The target is a KTSC domain-containing protein.

Target sequence: MGRKQKNIIETNKPFSLRVIYAGGGMYEVVFAYQEIKLYQPLSNEQYREYRKLCYLYPVRAKNYLLDFINFEGTPYKRSDFEFLGKDKEPTKEMITLWQEIEKGL

Starting minibinder sequence: SRERAIEFLEEIKRILEKIREEGDYEKFLRMGEDNPDHMWILLQAIKKYPDLSKEFTKLSAKYMEEGSLSEENAKRMFDIAFEVLEDVLSKLRQ

The two are predicted to dock like this:
């Protein structure tokens, strides 16, 4: 299964961050690094913002979720962890082109 | 111009038709890597269709979390995009 895991975003340390469905229409984020595992429920607004960012701005989306993890009581702090890379921004030509399209809708 | 807008949307359509002909809907999931401008425009269009956008973005988030999607889910994302694209083209040509 050589190439089917295409959306792996590089990290500065070997931590994981996952969004899971917790039932009842609610989502939570799970952070794991070494022996530490932290759970943080997401508000509807937080999940909606994450979802909107995912396709175009995946690095930003993941770092947005990471901001919610509470590291209090651990030997770590938020600044120890980061998803790396840069999201692509639209060109000014594409923004102008979208404005033309939107006018016709 | 309106003519350029239609031309660009037709380019997007040709990309999507090739994906459908090949039956490899995972290529749609990678479309943003190979054709970022085309994908950006397509995503803006999808946002104009709130119910479809909600379904599309849920599947996109699932893809990001799991690193893959079933063929059924990848095809559903594609079908949403294709339906939106055709509706936009139809509106611009009226």
């Amino acid at each position: 299964m050589g190439r089917k895991q295409k959306n792996i975003i590089e990290t500065n340390k070997p931590f994981s961050l996952r969004v899971i469905y917790a039932g009842g229409g609610m989502y939570e984020v799970v952070f794991a690094y070494q022996e530490i595992k932290l759970y943080q429920p997401l508000s509807n607004e937080q999940y909606r913002e994450y979802r909107k960012l995912c396709y175009l701005y995946p690095v930003r989306a993941k770092n947005y979720l990471l901001d919610f993890i509470n590291f209090e009581g651990t030997p770590y702090k938020r600044s120890d962890f980061e998803f790396l890379g840069k999201d692509k921004e639209p060109t000014k030509e594409m923004i102008t082109l979208w404005q033309e399209i939107e006018k016709g809708l | 111009s309106r003519e350029r807008a239609i031309e660009f949307l037709e380019e997007i359509k040709r990309i999507l038709e090739k994906i459908r002909e090949e039956g490899d809907y995972e290529k749609f999931l990678r479309m943003g890597e190979d054709n970022p401008d085309h994908m950006w425009i397509l995503l803006q269009a999808i946002k104009k269709y709130p119910d479809l956008s909600k379904e599309f973005t849920k599947l996109s988030a699932k893809y990001m979390e799991e690193g893959s999607l079933s063929e059924e889910n990848a095809k559903r994302m594609f079908d949403i995009a294709f339906e939106v694209l055709e509706d936009v083209l139809s509106k611009l040509r009226q």

All structures and binding outcomes below are computed by a structure prediction model, and none has been measured experimentally.

## Design 1: D37->L and Q44->V

The starting binder, which serves as the first baseline, receives D37->L and Q44->V in helix 3. D37 lies against target M94, and Q44 against target W98. The design is far less likely to bind, by the model, and both substitutions are dropped. The model cannot place this binder on the target reliably, so there are no new contacts to interpret. Both changes remove polar groups, and valine generally suits a helix less well than glutamine, but their effects cannot be separated.

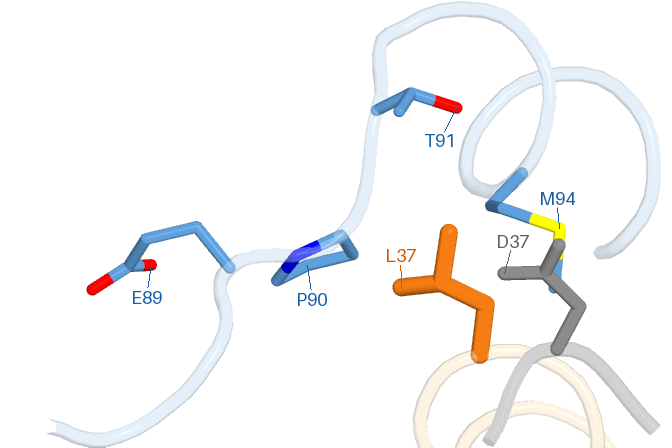
D37->L is shown with target E89, P90, T91 and M94, with the old side chain gray, the new one orange and target residues blue. Throughout, dashed lines are the polar contacts of just the one model drawn; the text follows the consensus of the predictions, so the two can differ.

## Design 2: L43->V

L43->V shortens a helix 3 side chain that rests against target Y55 and L56. The predicted effect is positive, and this design becomes the baseline. Valine keeps both neighbors, and binder S60 gains a hydrogen bond to the backbone of target Y55. The smaller hydrophobic group may let this target loop settle closer to the binder.

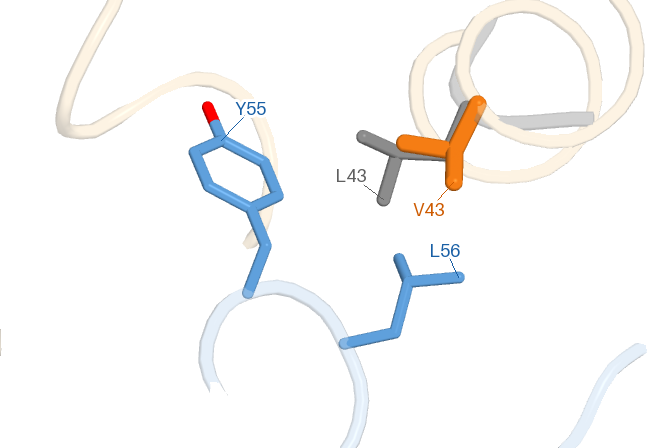
L43->V is shown beside target Y55 and L56.

## Design 3: G32->P

In helix 2, G32->P replaces a glycine that only grazes target Y55 and K88. The design outperforms the baseline in silico and is carried forward. The proline ring sits against target Y55, and farther away binder A5 regains contact with target I101. The likely benefit is nonpolar surface next to the tyrosine, where glycine offers no side chain.

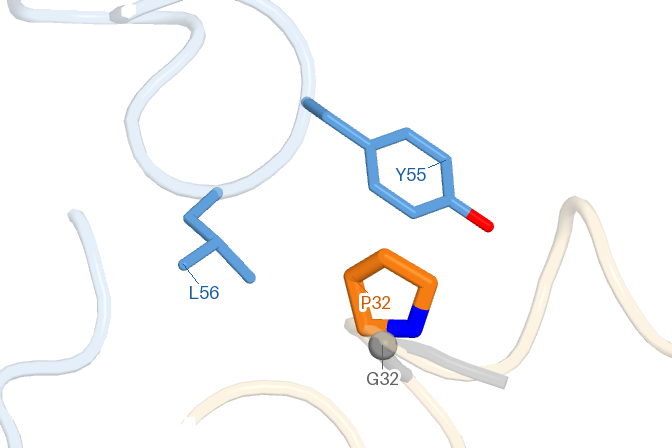
G32->P appears with target Y55 and L56.

## Design 4: R4->K

Binder R4, in helix 1, forms a salt bridge with target E93 and leans on target L97. R4->K is predicted to be tolerated, without a gain, so the baseline keeps arginine. Lysine retains the positive charge but loses the salt bridge and scarcely reaches L97. This suggests that the ion pair contributes little, as is common for charges exposed to water.

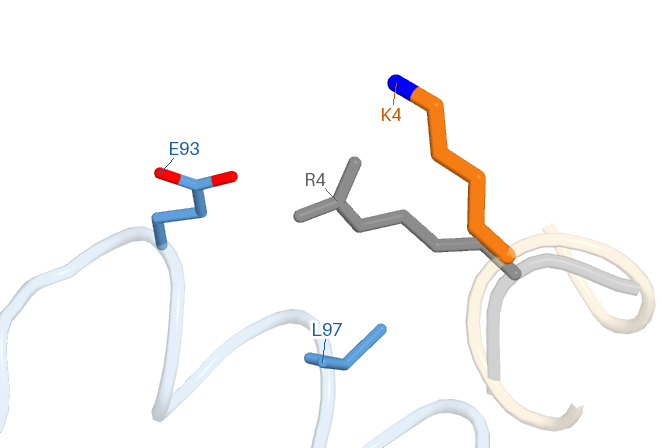
R4->K is drawn with target E93 and L97.

## Design 5: P32->V

P32->V replaces the newly introduced proline that contacts target Y55. The predicted effect is neutral, and proline stays. Valine touches target Y55 and L56, and the backbone hydrogen bond to Y55 shifts from binder F28 to L29. Binder Y63 and M64 also reach Y55, while binder W40 loses target L56 and binder M64 loses target K62. Since valine does about as well as proline, the advantage over glycine probably comes from a compact nonpolar side chain more than from proline's rigidity.

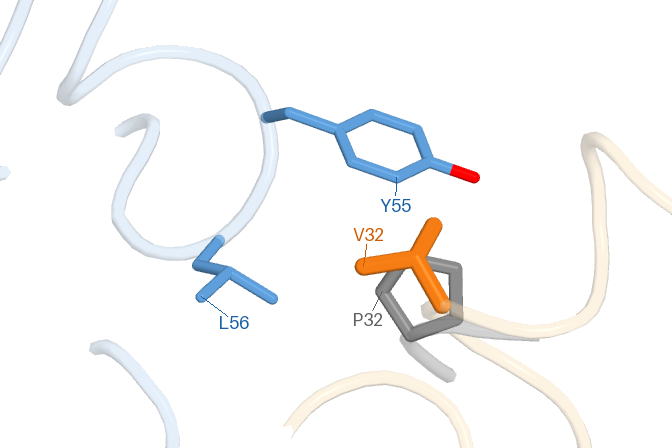
P32->V is shown next to target Y55 and L56.

## Design 6: S1->Y

S1->Y alters the binder's first residue, which makes only marginal contact with target E100. By the model, the design is about as likely to bind as the baseline, and it is not retained. The tyrosine lies against E100, while binder L92 loses contact with target I101. Chain ends tend to be mobile, which may limit the value of extra contact here.

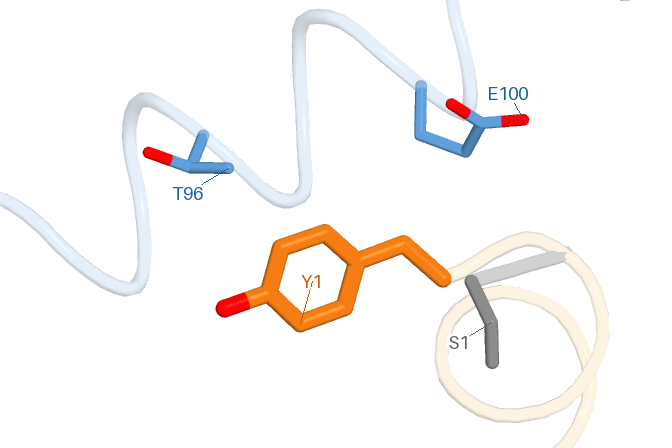
S1->Y appears alongside target T96 and E100.

## Design 7: R2->E

R2->E reverses the charge of a helix 1 residue that brushes target E100. The design matches the baseline in silico, so arginine remains. Glutamate makes no persistent contact with the target, and binder L92 again separates from target I101. The position is probably too peripheral for its charge to matter much.

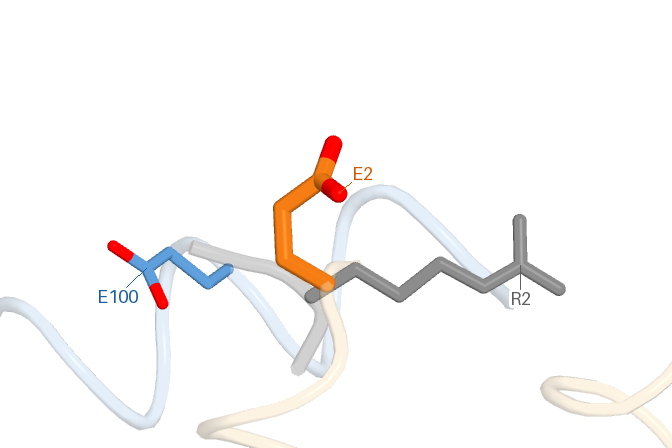
R2->E is drawn with target E100.

## Design 8: V88->R

In helix 5, V88->R replaces a valine that touches target L105. The substitution is predicted to be tolerated but brings no improvement, leaving the baseline unchanged. Arginine also contacts L105. Its hydrocarbon stem may stand in for valine while its charged tip stays in solvent.

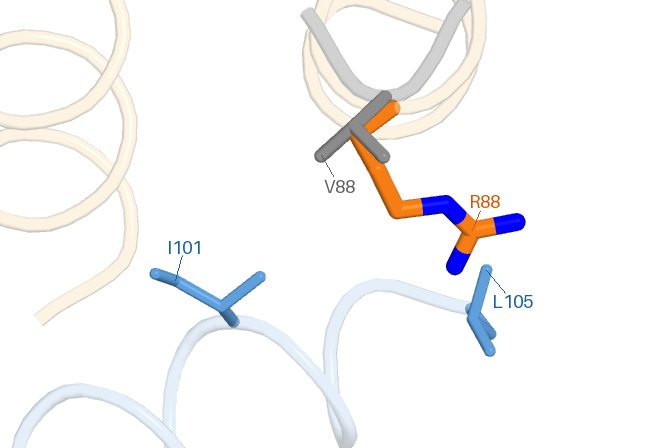
V88->R is shown with target I101 and L105.

## Design 9: S53->Y and K54->S

S53->Y and K54->S change adjacent residues in helix 4. S53 has no lasting contact with the target, and K54 only skims target R51. The pair is predicted to be advantageous, and both enter the baseline. Binder Y53 now rests against target K52, S54 remains at the fringe of target R51, and binder L92 loses target I101. An aromatic ring lying along a lysine side chain is a plausible source of the gain. Removing a positive charge near R51 could also help, and neither substitution is tested alone.

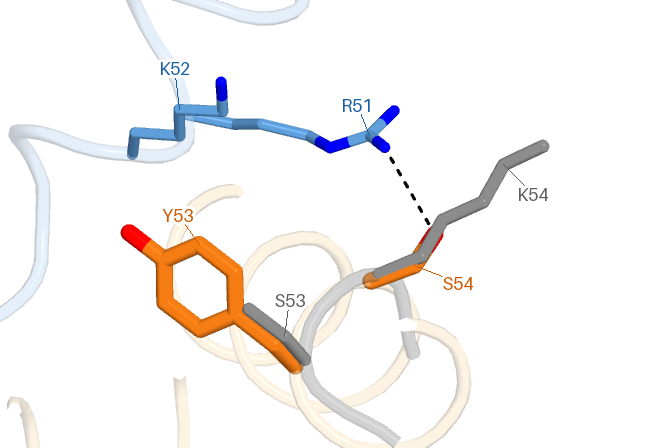
S53->Y and K54->S appear with target R51 and K52.

## Design 10: S60->R

S60->R replaces the helix 4 serine that sits against target Y55 and hydrogen bonds to its backbone. The predicted effect is strongly negative, and the baseline keeps serine. Arginine touches target C54 and Y55 but does not make that bond. Hydrogen bonds from the binder E33 backbone to target K88 and from binder W40 to target Y57 also disappear. These wider losses suggest that the long side chain does not fit and shifts the binder on the target.

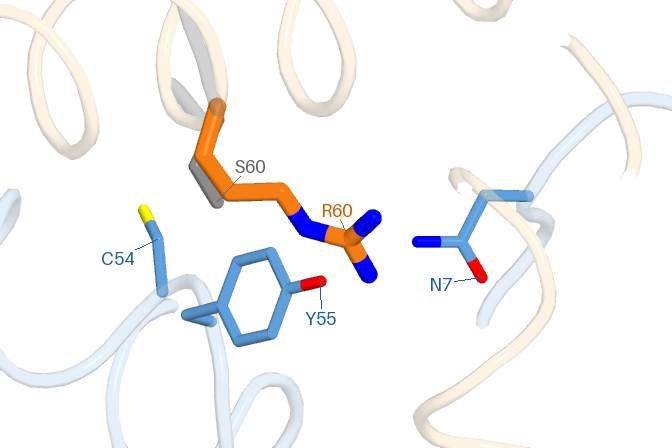
S60->R is shown among target N7, C54 and Y55.

## Design 11: I41->W

I41->W enlarges a helix 3 residue nestled among target M94, W98 and I101. In silico the design performs on a par with the baseline, which retains isoleucine. Tryptophan keeps those neighbors, reaches target L97 and hydrogen bonds to the M94 backbone. Binder D37 gains hydrogen bonding to target T91, as does the binder S1 backbone to target E100. However, binder F8, L9 and W40 lose contact with target L97, I101 and M94, respectively. The large ring appears to displace existing packing, offsetting what it adds.

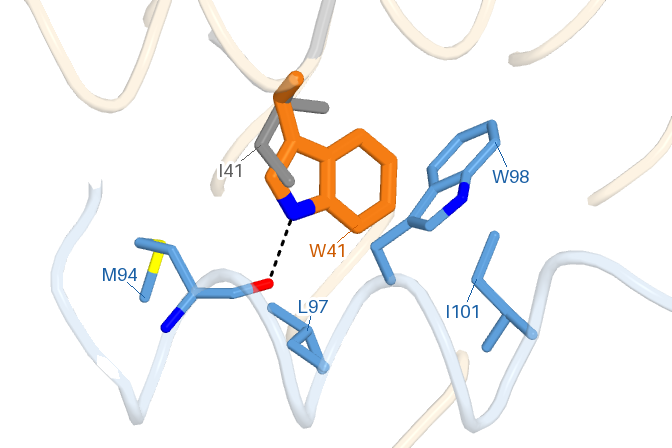
I41->W is drawn with target M94, L97, W98 and I101.

## Design 12: A5->L

A5->L lengthens a helix 1 side chain in contact with target I101. The predicted effect is neutral, so alanine is kept. Leucine spans target L97 and I101, and binder D37 gains packing and hydrogen bonds with target T91. Meanwhile binder L9 and I41 lose I101, and binder K91 loses target L105. As at binder position 41, added bulk seems to redistribute contacts over a patch that is already well covered.

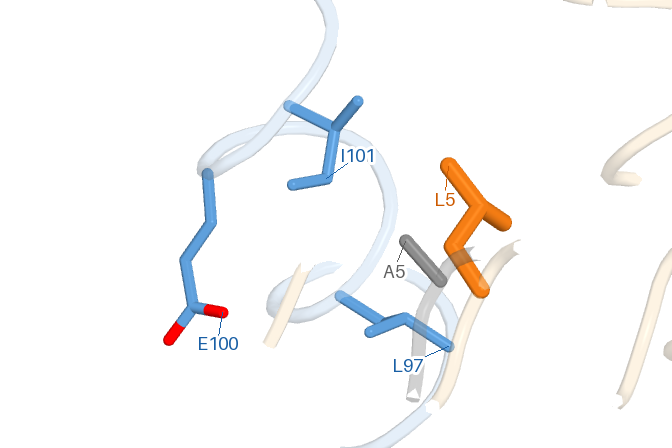
A5->L appears beside target L97, E100 and I101.

## Design 13: Q44->N

Q44->N shortens the helix 3 amide side chain that lies against target W98. It is predicted to be tolerated, with no advantage, and is not adopted. Asparagine still reaches W98, which may be enough at this position. The salt bridge between binder R4 and target E93 is lost, again without apparent cost.

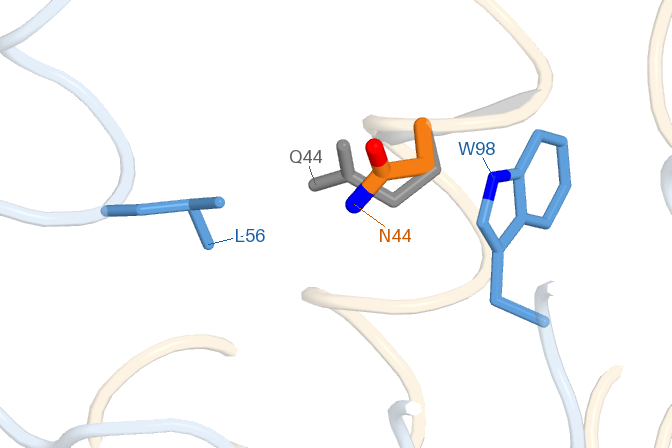
Q44->N is shown with target L56 and W98.

## Design 14: D37->E and F56->I

This design combines D37->E in helix 3 with F56->I in helix 4. D37 contacts target M94, and F56 contacts target Y55. It underperforms the baseline in silico by a wide margin and is discarded. Glutamate still touches M94, but isoleucine has no stable contact with the target, and binder I41 shifts from target M94 to L97. Losing aromatic packing against Y55 is a plausible cause. D37->E may also contribute, since the earlier design that replaces D37 fares poorly too.

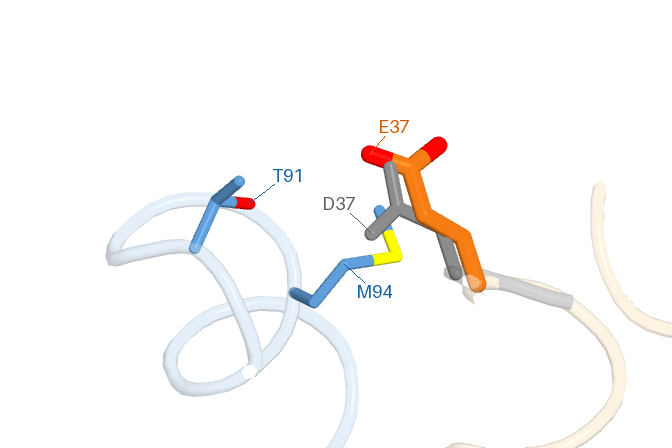
D37->E is drawn next to target T91 and M94.

## Design 15: A61->Y

In helix 4, A61->Y replaces an alanine that abuts target R51. The substitution is predicted to be severely damaging, and alanine stays. Tyrosine reaches target Y47, Y50, R51 and C54, but binder T57 loses both its hydrogen bond and its packing with R51. The backbone hydrogen bond from binder F28 to target Y55 is also lost. The ring probably acts as a wedge, making its own contacts at the expense of better placed ones.

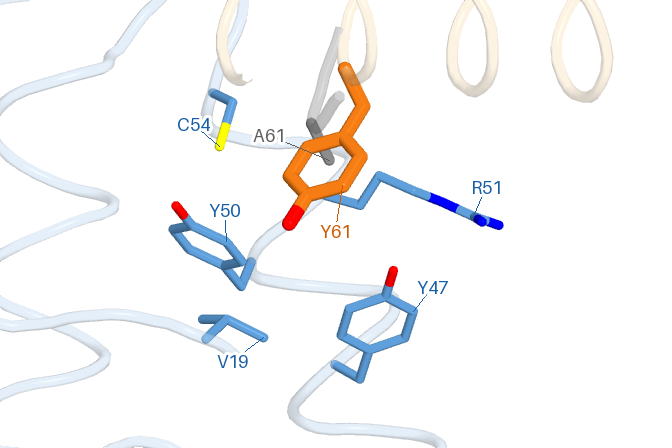
A61->Y appears with target V19, Y47, Y50, R51 and C54.

## Design 16: Q44->Y and M64->Y

Q44->Y and M64->Y place tyrosines in helices 3 and 4. Q44 touches target W98, while M64 lies among target C54, P58 and K62. By the model, this design is less likely to bind, and the baseline stands. Both tyrosines keep those contacts, and binder Y64 adds target I9 and Y50 and a hydrogen bond to the P58 backbone. Binder L92 regains target I101, but binder W40 and I41 both lose target M94. That loss may outweigh the gains, although it cannot be assigned to either substitution.

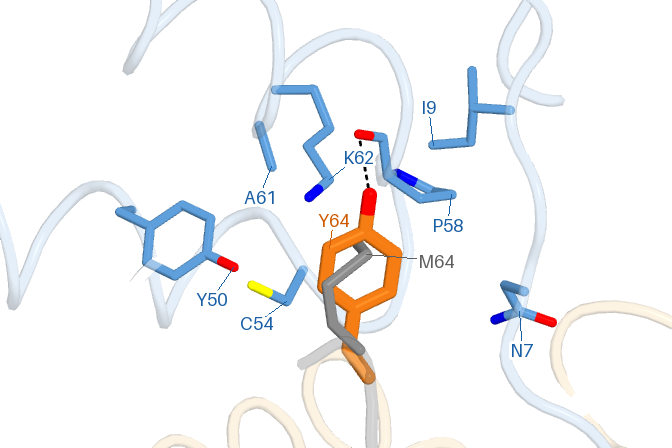
M64->Y is shown with nearby target residues, including I9, Y50, C54, P58 and K62.

## Design 17: S60->Y

S60->Y again replaces the serine that contacts target Y55 and hydrogen bonds to its backbone. The design greatly underperforms in silico and is not carried forward. Like arginine, tyrosine touches target C54 and Y55 without making the backbone bond. Binder T57 loses its hydrogen bond to target R51, although binder L92 recovers target I101. Similar results with a charged and an aromatic residue point to excess size, loss of the serine's hydrogen bond, or both.

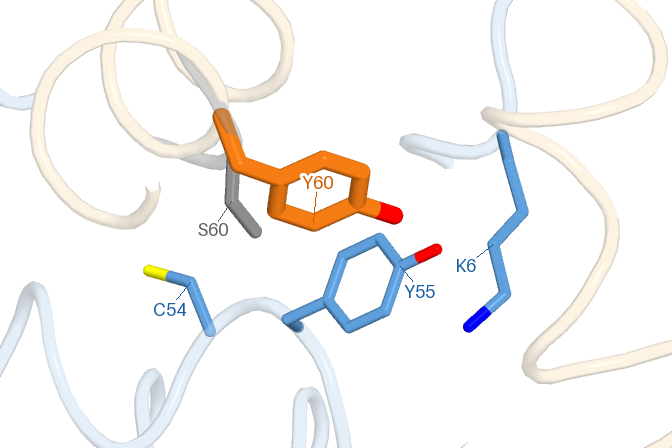
S60->Y is drawn with target K6, C54 and Y55.

## The final design and what the predictions favor

The best binder overall is design 9, which carries G32->P, L43->V, S53->Y and K54->S. By the model, it is far more likely to bind than the starting binder, and its interface is predicted with confidence.

Final sequence: SRERAIEFLEEIKRILEKIREEGDYEKFLRMPEDNPDHMWILVQAIKKYPDLYSEFTKLSAKYMEEGSLSEENAKRMFDIAFEVLEDVLSKLRQ

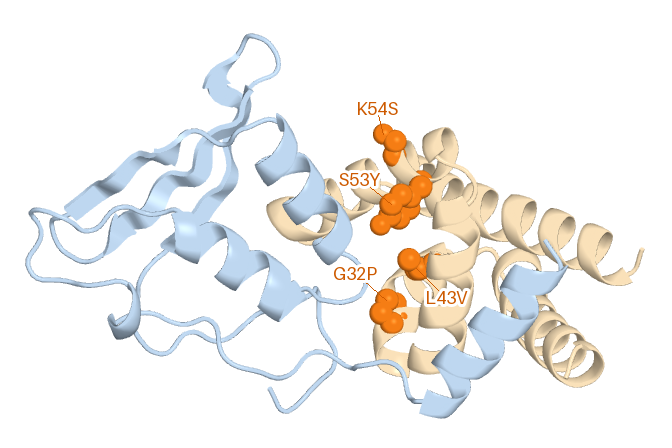
The whole final complex is shown with the target pale blue, the binder pale orange and the side chains that differ from the start as orange spheres.

The predictions favor a binder that covers two regions of the target. The first, around target R51, Y55 and L56, appears to need a close fit. Here the favored binder has compact nonpolar residues at 32 (proline or valine) and 43 (valine), with M39, F56 and M77 also surrounding target Y55. It keeps small residues at 60 and 61, and hydrogen bonds from S60 to the target Y55 backbone and from T57 to target R51. Tyrosine at binder position 53 and serine at 54 are favored as a pair.

The second region is the hydrophobic helix face formed by target M94, L97, W98 and I101. It is covered mainly by nonpolar binder residues A5, F8, L9, W40 and I41, and enlarging A5 or I41 brings no predicted gain. The changes tried at binder positions 1, 2, 4 and 88 also make little difference.

The predictions argue most clearly against bulky side chains at binder positions 60 and 61. They also suggest caution in replacing binder D37, F56 or M64, or in making Q44 hydrophobic or aromatic, although that evidence comes only from paired substitutions. Overall, they favor side chains that fill the available space while preserving the existing packing and hydrogen bonds.